Scientist: The target is a TonB C-terminal domain-containing protein from Stenotrophomonas, possibly just one domain of it, and the binder is a nanobody.

Target: MIGETADVEPKPVEKLPHFPRSIWMRSGSSLTCVVVVLDETGRPQEAIVSYPSRMGLTEQEKQVILSVQWTPAQVGGQVRPSLVSMDFEVR

Starting nanobody: EVQLQASGGGLVQAGGSLRLSCAASRSLSEFIALGWYRQAPGKQRELVASILIGVYESYPDSVKGRFAISRDNAENTVYLQMNSLKPEDTAVYYCNTRDGGFQNFWGQGTQVTVSS

Modelled complex:
């Protein structure tokens, strides 16, 4: 799911924070997927909702998502920018 | 189904320029990543340009400042502008897109040959 062809996949540096309940309440779905761009150091740069389609993030939701630090992706021992997905399910 | 058609390759002298095109069969807005890769004989395929989430461009140091990825959403086409070409840029170049489900789609390659 995370970045194609990476030899070392990004991982959250610490446990993911509690996520705002508003995301899936607005989606109308039991599953919401958010895609995040990470730079070469694993710092998040931008995020969008990839499922459901055409859903946006509020500024508060984006701030929470972009606060998560990740280890960088590596290909052949070289760090590089990547995409990661954060899936939020209602149980 | 997604179809990608890369074109624009050819033979060019060192220091020259080429622009590659990749026509997509779907709107580019359906993809979370657009990219160009290259593969020289005996080497692994490597990323040379990408646009992530429509806004974040990245390039490896080997091509940074010389290559530029761009797109034309009205034409569903991704471009790679290659300037200051070197013999080591000789490779088959491929375009790639990724959808929101992280599925990858590849075009057929186009040969770029840079002579000294």
């Amino acid at each position: 799911m995370i970045g194609e062809t990476a030899d070392v996949e990004p991982k959250p540096v610490e446990k993911l924070p509690h996520f705002p309940r508003s995301i899936w309440m607005r989606s109308g779905s039991s599953l919401t997927c958010v895609v995040v761009v990470l730079d070469e150091t694993g710092r998040p740069q931008e995020a969008i909702v990839s499922y459901p389609s055409r859903m946006g993030l509020t500024e508060q939701e984006k701030q929470v998502i972009l606060s998560v630090q990740w280890t960088p992706a590596q290909v052949g021992g070289q760090v590089r920018p990547s995409l990661v997905s954060m899936d939020f399910e209602v149980r | 189904e997604v179809q990608l058609q890369a074109s624009g390759g050819g033979l060019v002298q060192a220091g020259g320029s080429l622009r590659l095109s990749c026509a997509a069969s779907r709107s580019l807005s359906e993809f979370i990543a657009l990219g160009w890769y290259r593969q020289a004989p005996g080497k692994q395929r490597e990323l040379v340009a990408s646009i992530l989430i429509g806004v974040y461009e990245s390039y490896p140091d080997s091509v940074k400042g010389r290559f530029a990825i761009s797109r034309d959403n009205a034409e569903n086409t991704v471009y790679l502008q290659m300037n200051s070409l070197k013999p080591e840029d000789t490779a088959v170049y491929y375009c790639n897109t990724r959808d929101g489900g992280f599925q990858n789609f590849w075009g057929q390659g186009t040969q770029v040959t840079v002579s000294s």

How do they sit together?

Colleague: Every structure and binding effect here is computed, and none of these binders has been made or tested. Numbering runs sequentially along each chain, with no antibody scheme. The binder's Ile32 in CDR1, Leu52 and Ile53 in CDR2, and Phe102 in CDR3 cover a hydrophobic patch formed by the target's Val35, Val37 and Leu83. CDR2 also reaches the target's Glu46 and Pro81, while the binder's framework Tyr37 rests against target Glu4.

Scientist: True or false: I32L+I53T+Y56T changes predicted binding very little.

Colleague: False; it deteriorates sharply. The binder's Ile32 and Ile53 normally share target Leu83, and Tyr56 in CDR2 lies across target Val37, Asp39, Gln45 and Pro81. The variant has no reliable placement. Two threonines offer less nonpolar surface, but no single mutation can be blamed.

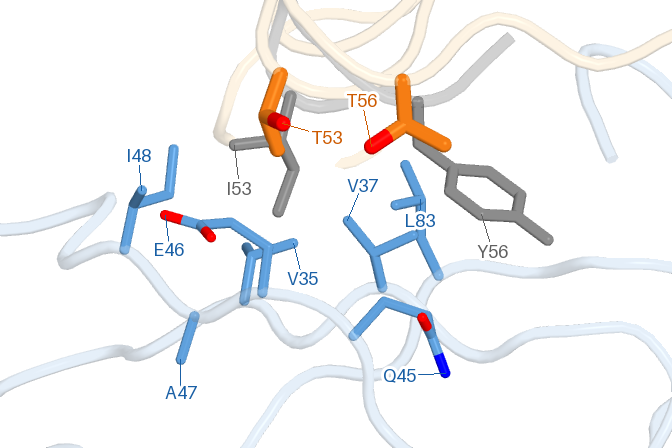
I53T and Y56T near target Val37, Glu46 and Leu83, with old side chains gray, new ones orange and target residues blue. These views use one predicted model apiece and draw its polar contacts as dashes; the description keeps to bonds found in a majority of the models.

Scientist: I'm curious whether A33W+F102P leaves the target bound more firmly in the model.

Colleague: No, far less firmly, with no dependable binding mode. Proline removes the ring that covers target Val35, Leu83, Val84 and Ser85. Tryptophan may also crowd CDR1, where the binder's Ala33 only grazes target Leu83.

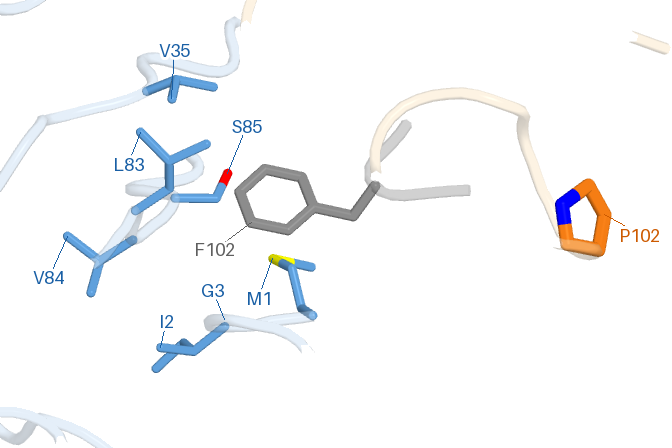
F102P, laid onto the earlier design's pose, beside target Val35, Leu83 and Ser85.

Scientist: Is L52F+Y56R predicted to be an improvement?

Colleague: No, a large step backward. The binder's Leu52 fits against target Val37 and Leu83, where a rigid ring may be awkward. Arginine might seem suited to target Asp39, but it gives up tyrosine's flat packing face, and the complex becomes too uncertain to read.

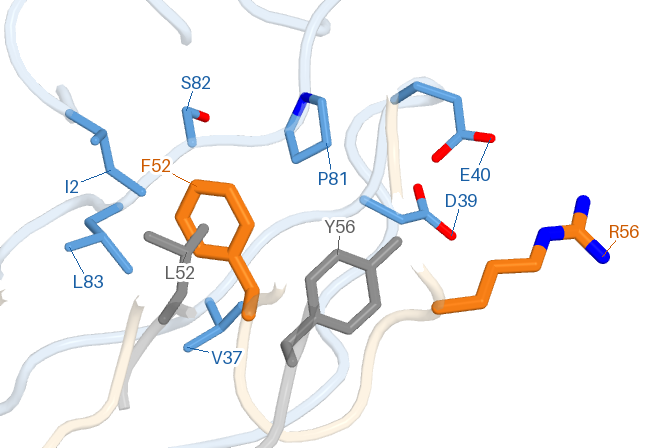
L52F and Y56R near target Val37, Asp39 and Leu83.

Scientist: Compare Y56G+S58H+G100S with the running best: which is expected to bind more tightly?

Colleague: The running best, by far. Glycine deletes the binder's Tyr56 ring, and histidine enlarges CDR2's Ser58, its partner on target Pro81. In CDR3, serine replaces a glycine that skims target Ser50. The variant finds no convincing position, plausibly for want of that ring.

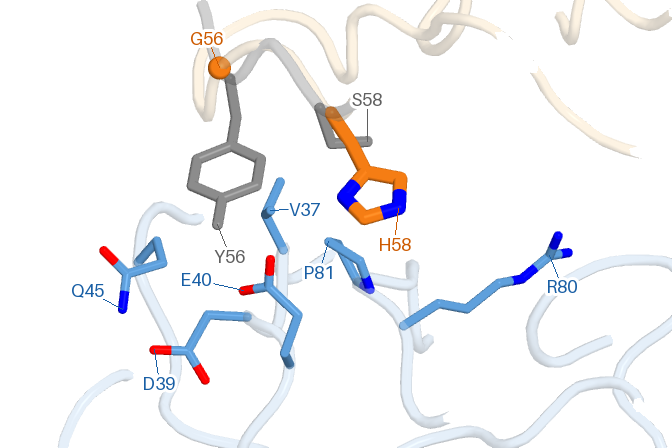
Y56G and S58H, laid onto the earlier design's pose, near target Val37, Gln45 and Pro81.

Scientist: Is N104H a predicted gain-of-affinity mutation?

Colleague: No, it reduces predicted affinity. Neither side chain at this CDR3 position touches the target steadily. The binder's Ser58 slips off target Pro81, but the contacts don't explain why. The starting design remains the running best.

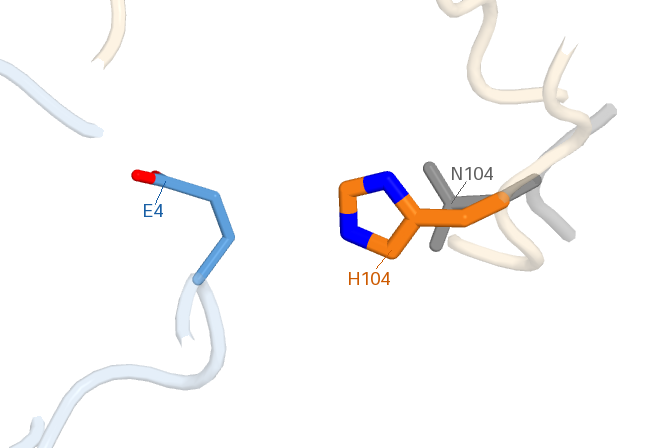
N104H with target Glu4.

Scientist: Does the modelled I32M+L52P+N96T variant bind more tightly?

Colleague: No, much less tightly, and it doesn't dock convincingly. The binder's Ile32 and Leu52 both contact target Leu83, while Asn96 in CDR3 has no steady partner. Proline removes a backbone NH as well as leucine's reach, so it may distort CDR2.

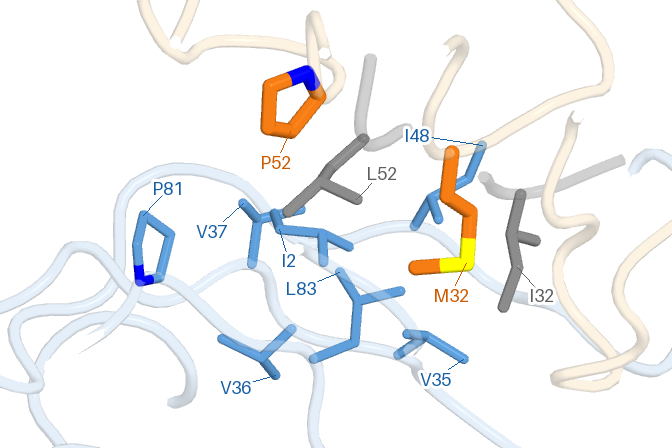
L52P and I32M near target Val35, Val37 and Leu83.

Scientist: True or false: Y56W+R98F makes little difference to predicted binding.

Colleague: False; it falls steeply, leaving no trustworthy arrangement. Tryptophan is aromatic but may be too broad for tyrosine's place between target Val37 and Pro81. Phenylalanine also removes the charge of CDR3's Arg98, which brushes target Gly3, Glu4 and Leu83.

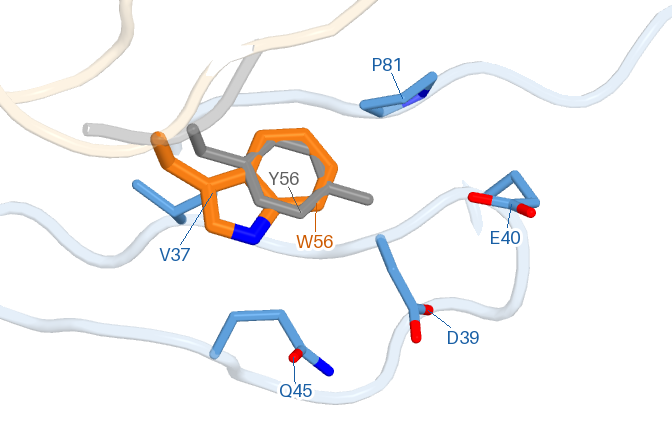
Y56W near target Val37, Asp39 and Pro81.

Scientist: Does L52M+V55S give a firmer predicted hold?

Colleague: Yes, firmer, and it becomes the running best. The binder's Met52 keeps leucine's contacts with target Val37 and Leu83 and adds Ile2, Pro81 and Ser82. Serine at CDR2 position 55 eases off target Glu46, where valine had packed. A flexible chain on the patch and a polar group beside the acid both make sense, though their shares are unknown.

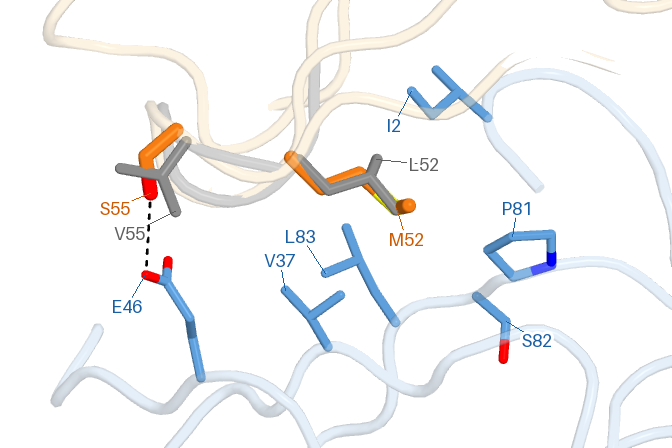
L52M and V55S near target Ile2, Glu46, Pro81 and Leu83.

Scientist: Would G35S+S58T+F102Y be a predicted improvement on that?

Colleague: No, a step backward. The binder's Tyr102 keeps target Val35 and Ser85 but loses Leu83 and Val84, suggesting that the hydroxyl displaces the ring. Thr58 still meets target Pro81. Ser35 in CDR1 loses glycine's faint touch on target Ile2, and the binder's Tyr37 leaves target Gly3.

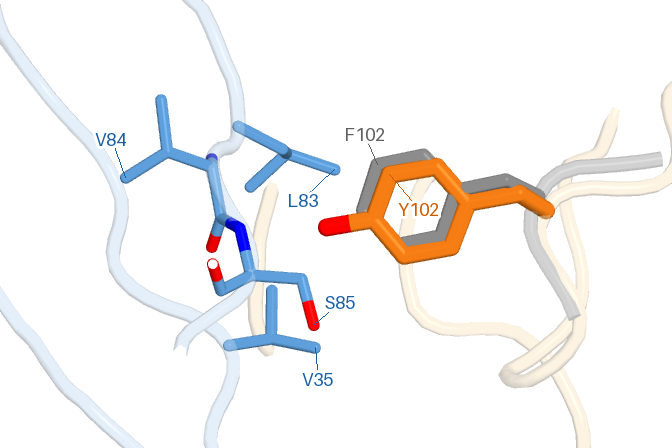
F102Y beside target Val35, Leu83, Val84 and Ser85.

Scientist: Between I53G and the running best, which is predicted to bind more tightly?

Colleague: The I53G variant, which carries forward. The binder's Ile53 packs widely, including on target Val35, Val37, Ile48 and Leu83, whereas glycine hardly touches anything. Yet the backbones of the binder's Gly54 and Ser55 now hydrogen-bond to target Glu46. Glycine probably lets CDR2 settle into those bonds, outweighing the lost packing, including Ser58's on target Pro81.

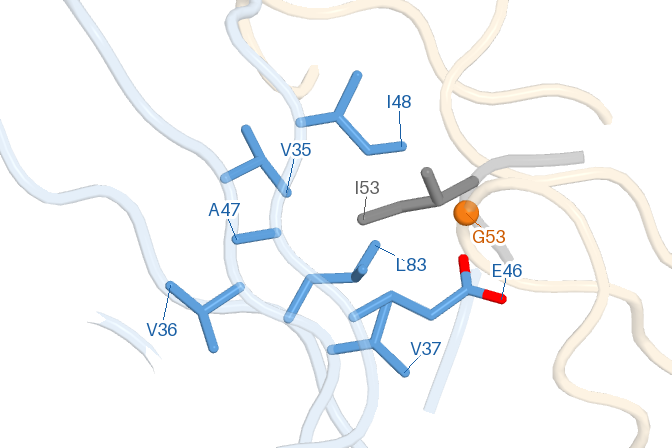
I53G near target Val37, Glu46 and Ile48.

Scientist: Is L34I+R98F expected to gain affinity?

Colleague: No, it is expected to lose some. Either residue at CDR1 position 34 only brushes target Ile2. The binder's Phe98 packs on target Leu83, but Phe102 comes off Leu83 and Val84, so the rings may compete. The binder's Tyr37 gains packing on target Met1 but loses its hydrogen bond to the Gly3 backbone.

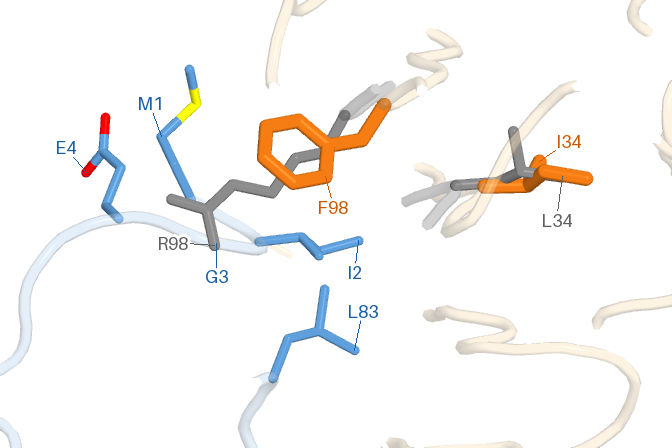
R98F and L34I near target Ile2, Gly3 and Leu83.

Scientist: Does I32P+L34Y bind more tightly in the predictions?

Colleague: No, far less tightly. The binder's Pro32 still contacts target Val35 and Leu83, and Tyr34 grazes target Ile2 as leucine does. The binder's Tyr37 loses its bond to target Gly3, but that hardly explains so large a drop. Strain within CDR1 is possible.

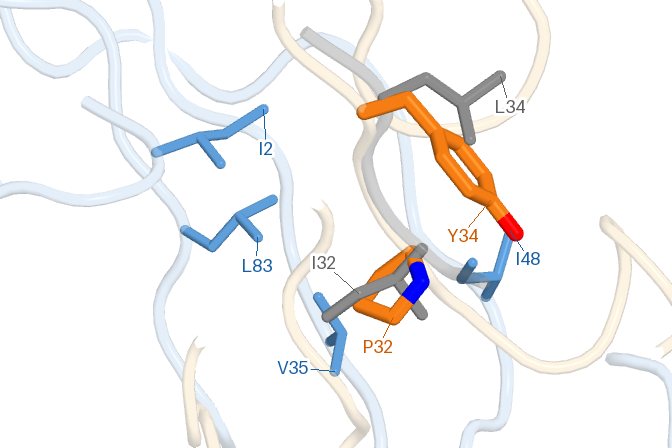
I32P and L34Y near target Ile2, Val35 and Leu83.

Scientist: True or false: M52L+G54E leaves predicted binding about the same.

Colleague: False; it improves, giving a new running best. The restored Leu52 matches methionine's contacts with target Val37, Pro81, Ser82 and Leu83. The binder's Glu54 keeps the backbone bond to target Glu46 and adds packing on Ile48. That may offset having two negative charges close together, though neither mutation is tried alone.

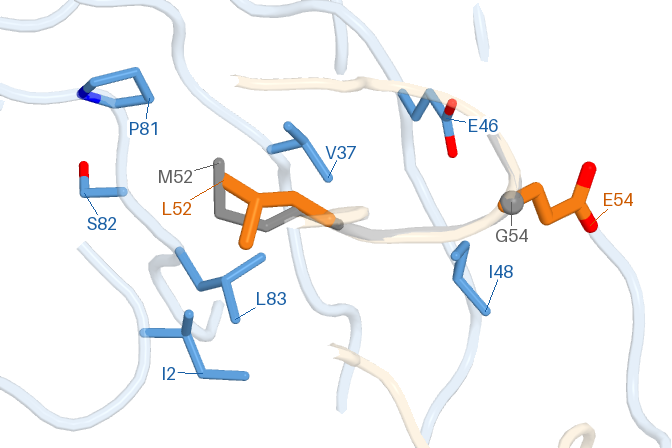
M52L and G54E near target Val37, Glu46, Ile48 and Leu83.

Scientist: I'm curious whether G53L+R98S makes the modelled grip firmer.

Colleague: No, looser. The binder's Leu53 restores broad packing, including on target Val35, Val37 and Ile48, while Ser98 loses arginine's light contact with target Met1, Glu4 and Leu83. The binder's Tyr37 and Asn96 come off target Ile2, and Phe102 off Val84. Filling position 53 may cost contacts elsewhere, although the shorter residue at 98 could too.

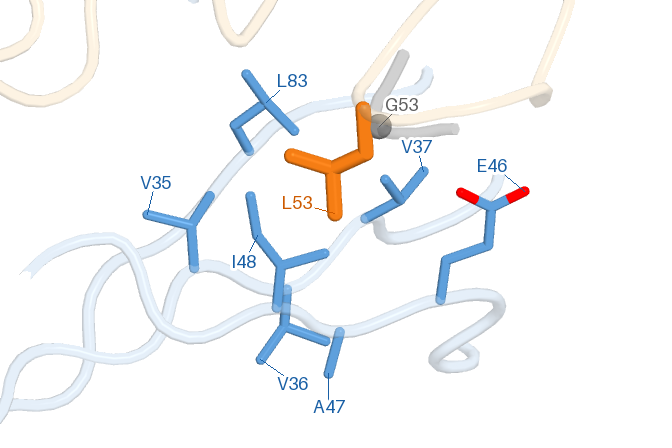
G53L near target Val35, Val37, Ile48 and Leu83.

Scientist: Do the predictions rate S58D+R98K+G100F an improvement?

Colleague: Yes, and all three carry forward. The binder's Lys98 packs on target Ile2 and Leu83 and hydrogen-bonds to the Ile2 backbone, as Asn104 now does. Phe100 covers target Ile48 and Ser50, where glycine offered almost nothing, and Asp58 closes on target Pro81. The binder's Ile32 also gains target Ile48. Together these seem to outweigh losses such as Leu52's contact with target Leu83 and Tyr37's bond to target Ile2.

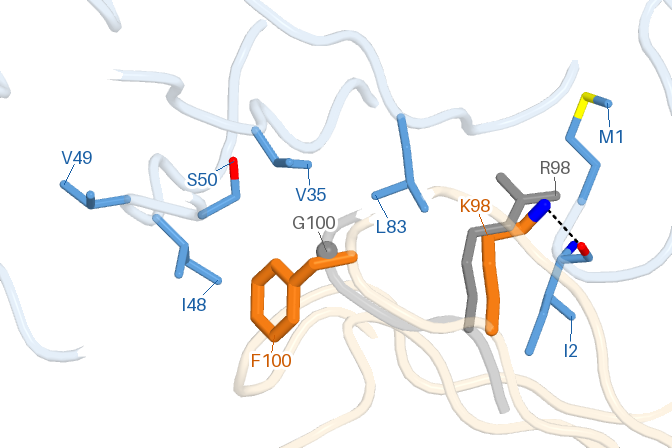
R98K and G100F near target Ile2, Ile48, Ser50 and Leu83.

Scientist: Which has the tighter predicted binding, E54P+Y56R+N96L or the running best?

Colleague: The running best, by a wide margin. The binder's Arg56 hydrogen-bonds to target Gln45 but loses tyrosine's packing on Asp39 and Pro81 and its bonds to Glu40 and Glu46. Pro54 has no backbone NH to offer target Glu46, and the binder's Ser55 loses its backbone bond there too. Leu96 meets target Ile2 as asparagine does, so the damage probably lies in CDR2.

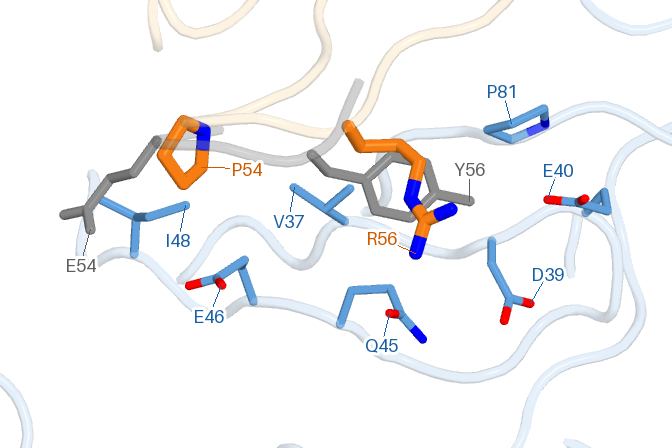
Y56R and E54P near target Glu40, Gln45, Glu46 and Pro81.

Scientist: Does L52T+Y56R+N96D raise predicted affinity?

Colleague: No, it lowers it greatly, and no credible complex emerges. Threonine shortens the binder residue lying on target Val37, Pro81 and Ser82, arginine again replaces the tyrosine ring, and aspartate puts a charge beside hydrophobic target Ile2. Any of these could hurt.

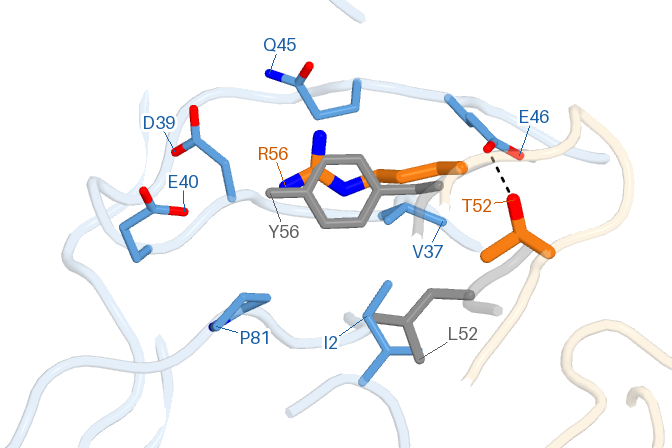
Y56R and L52T near target Val37, Glu40 and Pro81.

Scientist: Is L52V+F102Y computed to bind more tightly?

Colleague: No, much less tightly. The shorter Val52 touches target Val37 and Leu83 but misses Pro81 and Ser82. Tyr102 hydrogen-bonds to target Ser85 while losing Val35. The binder's Ile32 also leaves target Ile48, and Tyr37 stops packing on target Gly3 and Glu4. One new bond apparently cannot repay that much packing.

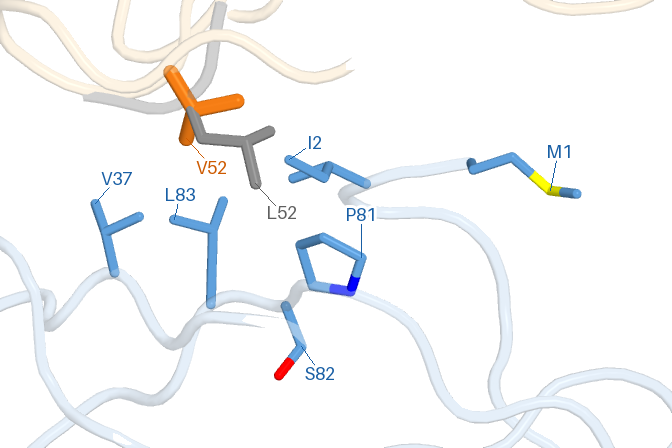
L52V near target Val37, Pro81, Ser82 and Leu83.

Scientist: True or false: S50Y+F102M hardly alters predicted binding.

Colleague: False; it deteriorates. In CDR2, Tyr50 packs on target Ile2 and Pro81, where serine only skims Ile2, and Met102 keeps phenylalanine's partners, target Val35 and Leu83. The binder's Asp58 ends up near target Glu40, so repulsion may contribute, but the contacts give no clear explanation.

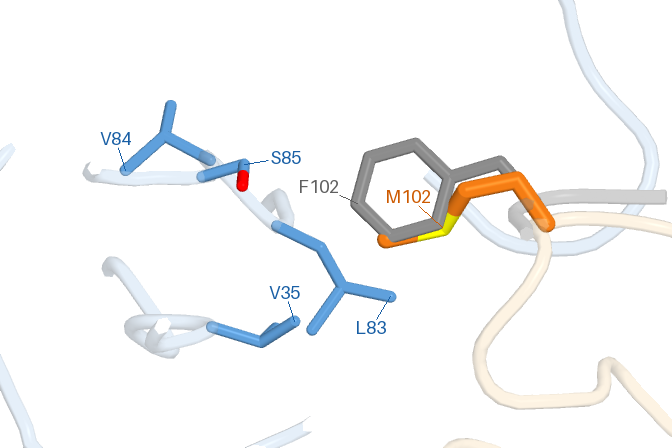
F102M beside target Val35 and Leu83.

Scientist: Which design comes out best overall?

Colleague: The one carrying I53G+G54E+V55S+S58D+R98K+G100F, with leucine back at 52. It has a confidently modelled interface and is predicted to bind far better than the start.

Final nanobody: EVQLQASGGGLVQAGGSLRLSCAASRSLSEFIALGWYRQAPGKQRELVASILGESYEDYPDSVKGRFAISRDNAENTVYLQMNSLKPEDTAVYYCNTKDFGFQNFWGQGTQVTVSS

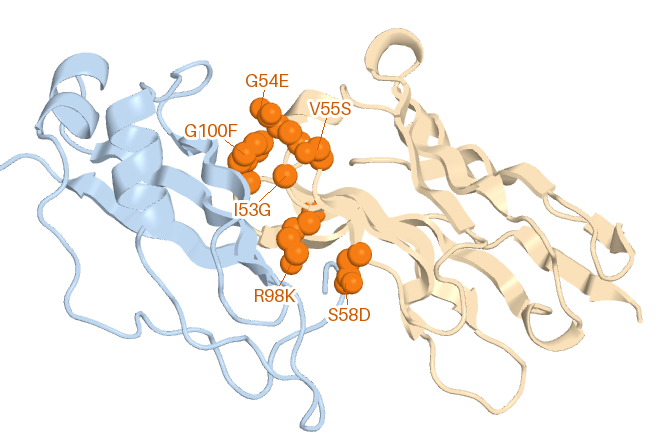
The whole final complex, with the target pale blue, the binder pale orange and side chains that differ from the start as orange spheres.

Scientist: What does this target want from a binder?

Colleague: The predictions favor nonpolar cover for its strands. The binder's Ile32 and Phe102 lie on target Val35 and Leu83, Phe100 on Ile48, and leucine or methionine at 52 on Val37 and Pro81. They favor Tyr56, which combines ring packing with a hydrogen bond to target Glu40.

They also favor glycine at binder position 53, with the backbone at 54 to 56 bonding to target Glu46, helped by a small polar Ser55. The target's N-terminal stretch is held by the binder's Tyr37, Lys98 and Asn104 through backbone hydrogen bonds, with Asn96 packing on target Ile2.

Most mutations come in groups, so individual blame is uncertain. Still, the predictions weigh against replacing the binder's Tyr56, Phe102 or Asn104, putting a short or aromatic residue at 52, refilling 53, placing phenylalanine or serine at 98, or introducing proline into the contacting loops.